# Side-chain changes in a nanobody against an HTH cro/C1-type domain-containing protein

Target, an HTH cro/C1-type domain-containing protein (possibly one domain of it): MGTKSARKIFSENLQRLMRNKNVDQKELAEAIGVTQPTISNWIKEVKYPRIKRIQTLADYFNVPKSELTEENFVVSKNQIAAHITPDVTEDEMREIINFIEYIKSKRNSDK

Starting nanobody, numbered sequentially along the chain: QVQLQESGGGLVQPGGSLRLSCAASGTIIEYRNMGWYRQAPGKERELVASILRGNNLIYAESVEGRFTISRDNVKNTLYLQMNSLKPEDTAMYYCRDRDSHSWGQGTQVTVSS

The predicted pose of the binder on its target:
């Protein structure tokens, strides 16, 4: 599909997910039970994680494995619903809904 | 607001057992990356055990085989079962929600003869 290697796709997705969750390599390594050099090797495209590690990362970030392994993920209503799990607090849900409405209204207002 | 309240610490003899509890509110621990940490006097806080979303379990080498992390999703409570306790396990034990970076106030475990 894209011209990027599987290692580059994984590295870019991993770094994006880490930024979104505000976790550094040390915290991620501790959380999933690997060494920090292991995380660094994934980011530097030196290695590619085994399927068990990909599943552990997907669970940790609360995303489907494809959000780590595939380049052109398209956010769909199903993917949005999967991110809104029962652990989302009432206040967080309210902010999400407000932001969705803001985005929708910005499209109409900025024309 | 996530709030975590630890309990179940105390004084125990070497070889004994304790079960720590962490009652959570403001979060649903079933869907969170949770952990137990400990800090002995003069030392840095260290990971003891984690339970990830999807129930992947991770233990520090020093406690593997002796400690068991688990959660009760009905009571929204995280547990640490500590068996075969050693003096080296003496520390303040903390519950953590890794997703919100929230900590409890801690419960003291003291293992001494």
């Amino acid at each position: 599909m894209g011209t990027k290697s599987a290692r580059k796709i994984f590295s870019e997705n991993l770094q994006r997910l880490m930024r979104n969750k505000n976790v550094d390599q040390k915290e991620l390594a501790e959380a999933i039970g690997v060494t920090q050099p292991t995380i660094s090797n994934w980011i530097k495209e030196v290695k590619y994680p085994r399927i068990k590690r990909i599943q552990t990362l997907a669970d940790y970030f609360n995303v489907p494995k494809s959000e780590l392994t595939e380049e052109n993920f398209v956010v769909s209503k199903n993917q949005i619903a999967a991110h809104i799990t029962p652990d989302v607090t009432e206040d967080e849900m309210r902010e999400i809904i407000n932001f969705i409405e803001y985005i929708k209204s910005k499209r109409n207002s900025d024309k | 607001q996530v709030q975590l309240q630890e309990s179940g610490g105390g004084l125990v003899q070497p070889g004994g057992s304790l079960r720590l509890s962490c009652a959570a509110s403001g979060t649903i621990i079933e869907y969170r990356n949770m952990g137990w940490y400990r800090q002995a006097p003069g030392k840095e806080r260290e990971l003891v055990a984690s339970i990830l979303r999807g129930n992947n379990l991770i233990y520090a080498e020093s406690v593997e085989g002796r400690f068991t992390i688990s959660r009760d999703n009905v009571k929204n409570t995280l547990y640490l079962q500590m068996n075969s306790l050693k003096p080296e396990d003496t520390a303040m034990y903390y519950c953590r929600d890794r997703d919100s970076h929230s900590w409890g106030q801690g419960t003291q475990v003291t293992v001494s003869s």

All structures and binding effects here are computed rather than measured, and the predictions may be mistaken.

## CDR3 and CDR1

The first mutant carries R98Y and D99N in CDR3. In the starting design, the initial template, R98 forms salt bridges with target E27 and E30, hydrogen-bonds to the E27 backbone and lies against E30 and A31, while D99 pairs with target K21. Predicted binding is about the same, and the template stays. Y98 rests on target A31 and Y60, N99 has no stable partner, and binder S50 gains a hydrogen bond to the target A31 backbone. The new contacts may roughly offset the lost salt bridges.

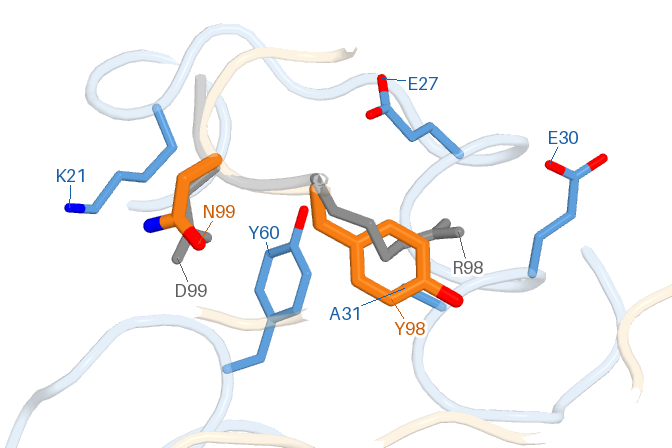
R98Y and D99N near target K21, E27, E30, A31 and Y60, with old side chains gray, new ones orange and target residues blue. Dashes in these pictures mark polar contacts in a single prediction; the text goes by what most predictions agree on, which may be fewer bonds.

N33A shortens a CDR1 residue that leans on target Y60 and hydrogen-bonds to its backbone. The modelled interaction gets much weaker, with no reliable placement of the nanobody. Alanine cannot make that side-chain bond, which this template probably depends on.

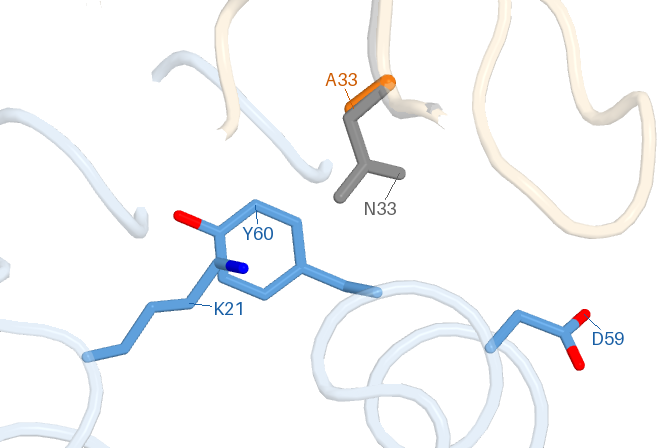
N33A, overlaid on the template's pose, near target K21, D59 and Y60.

## CDR2 and neighboring loops

R32I changes a CDR1 residue with no lasting target contact, and L52F enlarges a CDR2 residue that sits against target I32. The pair is predicted to diminish binding sharply, and the complex is left uncertain. The ring may be too bulky at position 52, though R32I could also be responsible.

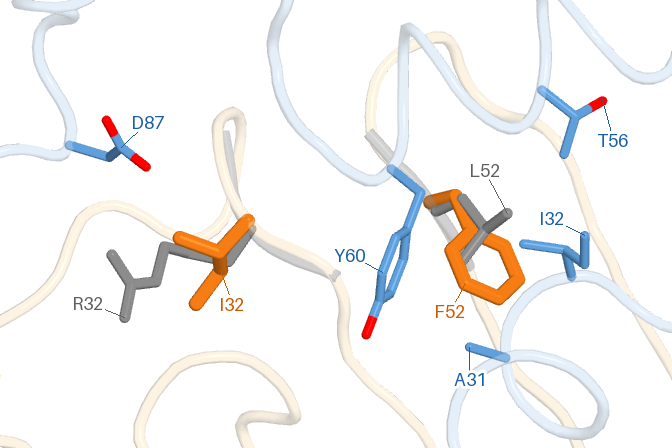
L52F and R32I, overlaid on the template's pose, near target A31, I32, T56, Y60 and D87.

The next mutant combines R53G and G54H in CDR2. R53 hydrogen-bonds to the backbone of target D59 and Y60 and touches N62, but lies near the like charge of K21; binder G54 only grazes target D59. Predicted binding is weaker, and no dependable pose emerges. Losing the arginine's contacts may outweigh any relief from repulsion, or histidine may strain a loop suited to glycine.

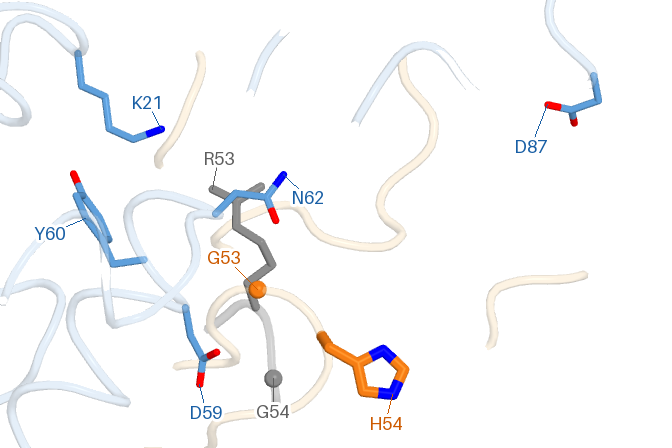
R53G and G54H near target K21, D59, Y60, N62 and D87.

N33A and R98Y are now combined, replacing the asparagine beside target Y60 and the arginine that pairs with target E27 and E30. The modelled interaction gets much stronger, and this mutant becomes the template.

The nanobody shifts on the target. Y98 lies against target A31 and Y60, while A33 just brushes Y60. Binder E44 gains a salt bridge to target K26, binder S50 bonds to the target A31 backbone, and binder L52 reaches target D59. Binder Y37 loses its hydrogen bond to target E30, and binder I58 leaves target G33. Since N33A alone is unfavorable, its effect depends on its context: the small alanine may let Y98 settle against target Y60. R98Y is never tested alone, so the gain belongs to the pair.

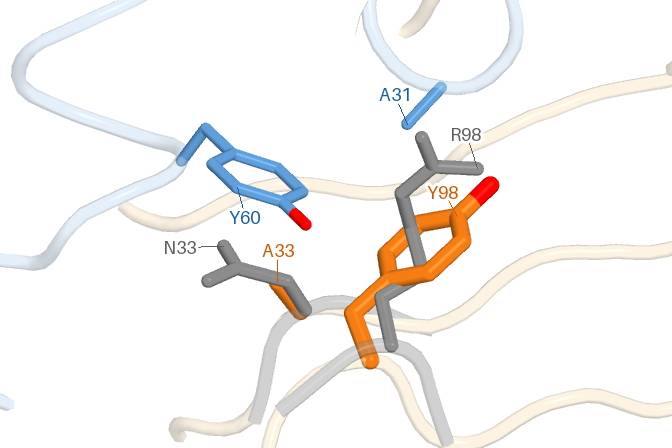
R98Y and N33A near target A31 and Y60, with the old binder overlaid on the new pose.

## The contacts with target T56 and D59

N56R and H101N alter CDR2 and CDR3. N56 hydrogen-bonds to target T56 and D59 and rests against D59, and H101 bonds to the backbone of target K21. Predicted binding is far weaker. R56 makes a salt bridge with target D59 and touches Q55 and T56, whereas N101 makes only glancing contact with target E27. The new charge pair apparently cannot make up for the hydrogen bonds lost at the two sites.

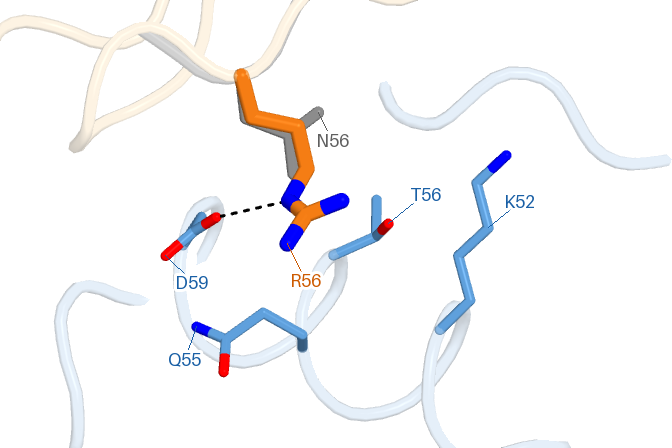
N56R near target K52, Q55, T56 and D59.

N56D puts a charge on the same partner of target T56 and D59, while Y98H replaces the ring covering target A31 and Y60. Together they are predicted to diminish binding greatly, leaving no trustworthy pose. Aspartate may be repelled by target D59, and histidine offers less nonpolar surface than tyrosine; either could explain the loss.

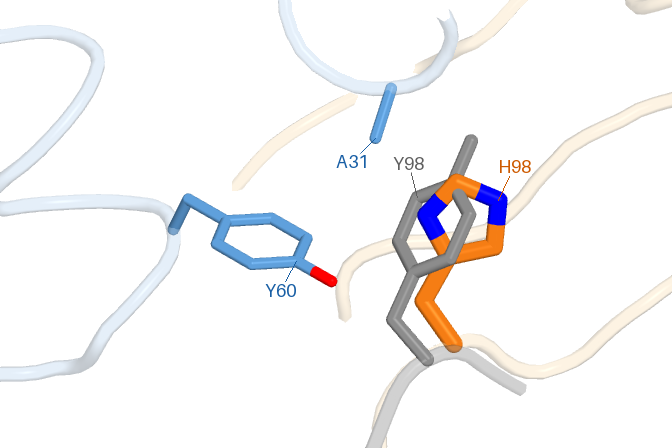
Y98H near target A31 and Y60.

## The CDR3 charges and the CDR2 face

R96Y and D99Q remove two CDR3 salt bridges, from R96 to target E27 and from D99 to target K21. The modelled interaction weakens markedly, and the nanobody has no well-defined position. Both replacements are neutral, so lost charge pairing is a plausible cause, but their shares cannot be separated.

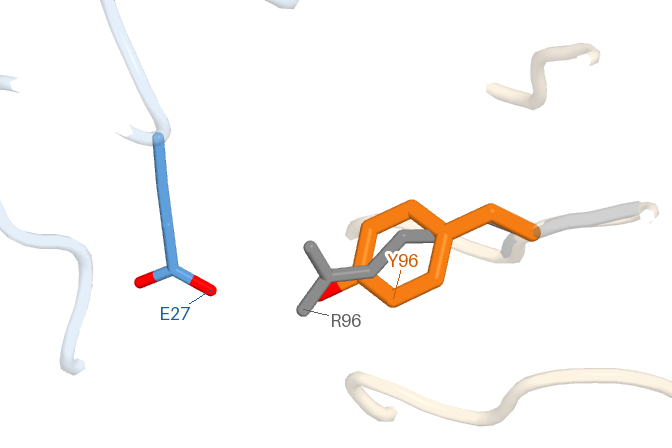
R96Y, overlaid on the template's pose, near target E27.

L52G deletes the side chain that, in this template, lies against target D59 and Y60. Predicted binding drops steeply, without a credible pose. Glycine probably leaves a gap beside the target's aromatic ring and may also loosen CDR2.

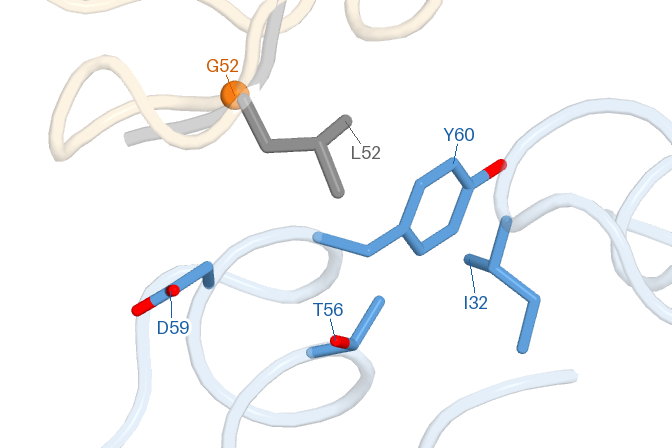
L52G, overlaid on the template's pose, near target I32, T56, D59 and Y60.

S50K replaces the small CDR2 serine that hydrogen-bonds to the backbone of target A31. This is predicted to diminish binding severely, and the docking becomes uncertain. A long, charged side chain is likely hard to accommodate so close to the target's main chain.

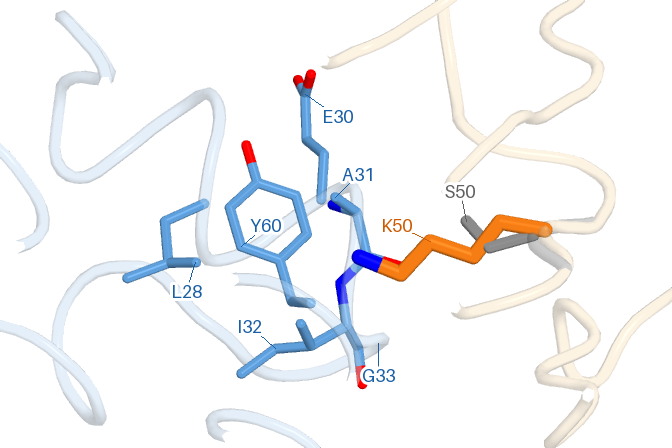
S50K, overlaid on the template's pose, near target L28, E30, A31, I32, G33 and Y60.

L52V and Y98I change two residues that touch target Y60, with L52 also meeting target D59 and Y98 meeting target A31. Predicted binding is much weaker, and no convincing complex results. Both replacements are hydrophobic but shorter and branched near the backbone, suggesting that reach and shape matter at one or both positions.

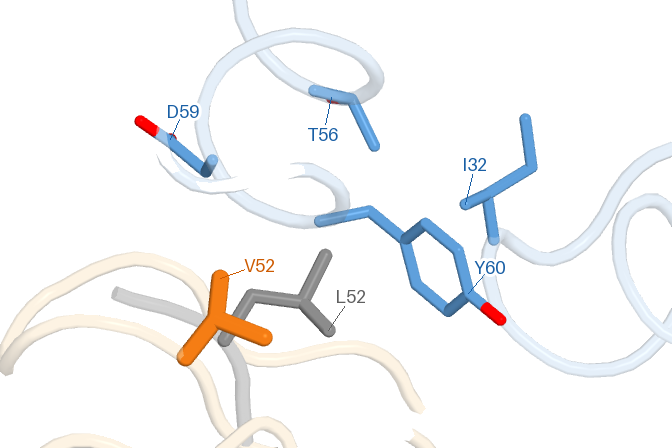
L52V, overlaid on the template's pose, near target I32, T56, D59 and Y60.

R96H changes only the arginine paired with target E27. The modelled interaction gets far weaker, with the pose unresolved. Histidine is shorter and mostly uncharged at neutral pH, so it probably cannot sustain the salt bridge. Lost charge at this position would also fit the earlier R96Y mutant.

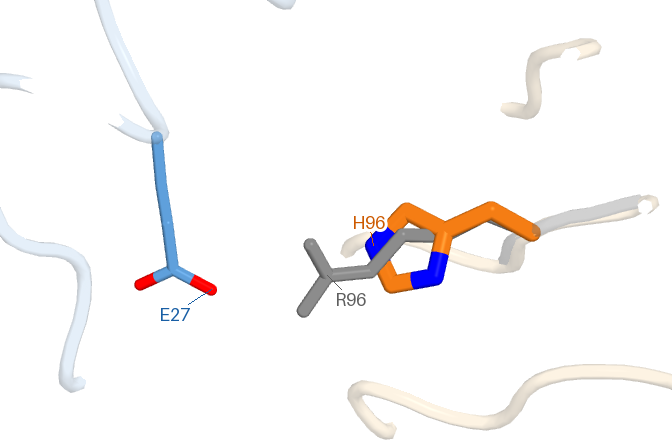
R96H, overlaid on the template's pose, near target E27.

## The contacts with target I32, K21 and A31

G54E and I58M both lie in CDR2, where G54 has no persistent target contact and I58 nestles against target I32. A large loss of binding is predicted, with no reliable pose. Glutamate may disturb the loop or add unwelcome charge near target D59, while flexible methionine may fit less snugly than isoleucine.

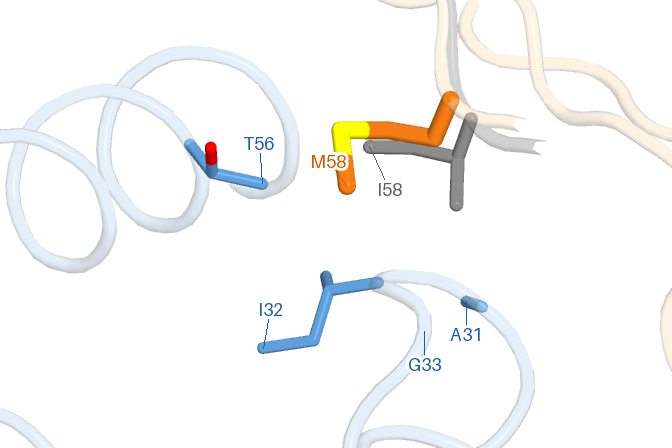
I58M near target A31, I32, G33 and T56.

Y31R replaces a CDR1 residue that makes no regular target contact, and I58E replaces the partner of target I32. Predicted binding is far weaker, and the nanobody's placement is unclear. A carboxylate is a poor match for that nonpolar neighbor, although Y31R may contribute.

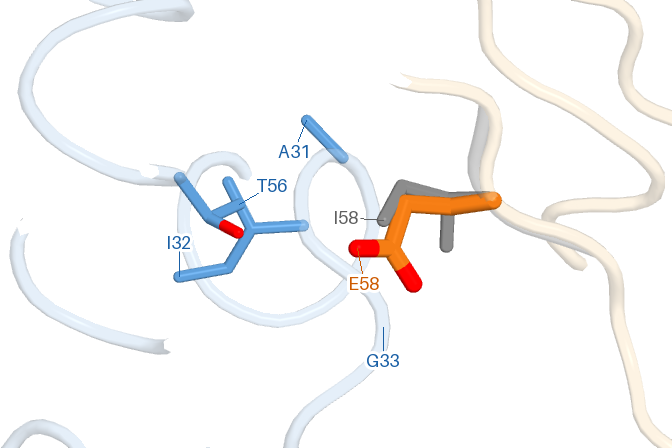
I58E, overlaid on the template's pose, near target A31, I32, G33 and T56.

D99N, now on its own, neutralizes the aspartate that pairs with target K21. It is predicted to boost binding, and this mutant becomes the template, retaining A33 and Y98.

N99 keeps hold of target K21 through a hydrogen bond. Binder R53 also rearranges: it leaves the like charge of target K21 and gives up its bond to the Y60 backbone, gaining a salt bridge with D59 and hydrogen bonds to the backbone of A58 and V63. The benefit may therefore be indirect, arising from a better-placed arginine. A negative charge at position 99 appears dispensable here, which points to R96Y or glutamine's extra length as the difficulty in the R96Y/D99Q mutant.

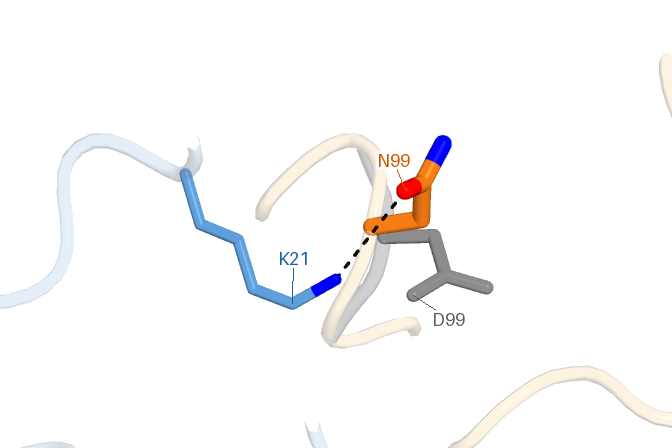
D99N near target K21.

S50L and I58F enlarge the serine bonded to the backbone of target A31 and the isoleucine touching target I32. The modelled interaction gets much weaker, no pose is well supported, and the template stays. Leucine, like lysine before it, lacks the serine hydroxyl and may crowd position 50; phenylalanine could add crowding of its own.

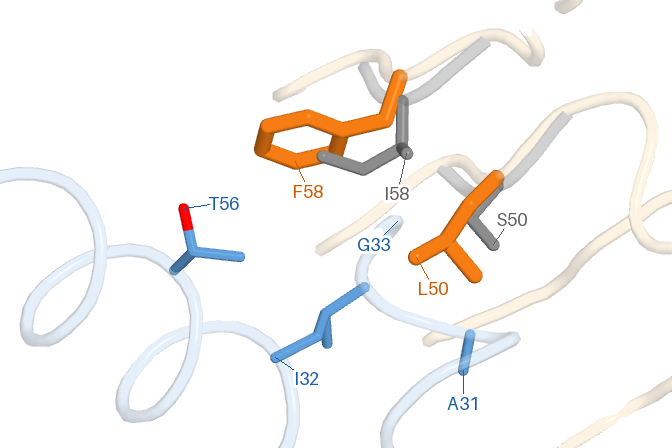
I58F and S50L, overlaid on the template's pose, near target A31, I32, G33 and T56.

## The complete interface

The best design carries N33A, R98Y and D99N. Its predicted binding is far stronger than that of the starting nanobody, and its interface is modelled with moderate confidence.

Final sequence: QVQLQESGGGLVQPGGSLRLSCAASGTIIEYRAMGWYRQAPGKERELVASILRGNNLIYAESVEGRFTISRDNVKNTLYLQMNSLKPEDTAMYYCRDYNSHSWGQGTQVTVSS

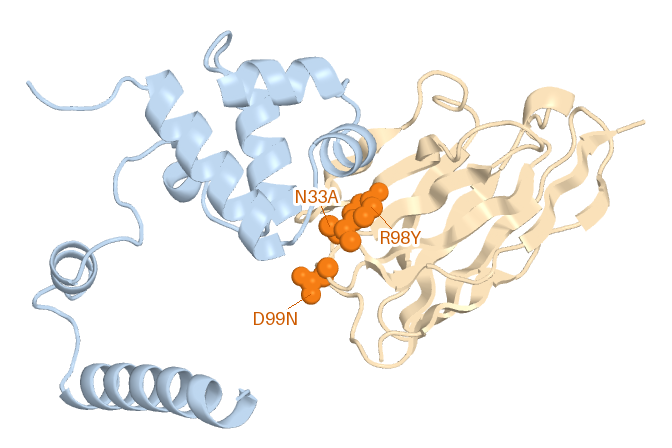
The final complex, with the target pale blue, the binder pale orange and the side chains that differ from the start as orange spheres.

The predictions favor close nonpolar cover of the target's helical surface: binder Y98 over target A31 and Y60, accompanied by a small A33, with binder L52 against target D59 and Y60 and binder I58 against target I32. Framework L47, which no mutant changes, adds contact with target E30.

Around this patch they favor well-placed polar groups. Binder R96 pairs with target E27, R53 with target D59 and framework E44, also untested, with target K26. A small S50 bonds to the target A31 backbone, neutral N56 to target T56 and D59, neutral N99 to target K21, and H101 to target E27 and the backbone of K21 and N22.

Single changes argue against lysine at binder position 50, glycine at 52, histidine at 96, and alanine at 33 while R98 remains. Paired changes, less conclusively, argue against charge at 56, replacing G54 or I58, and smaller side chains at 98. Overall, the predictions favor snug packing and well-matched polar partners over simply having more salt bridges.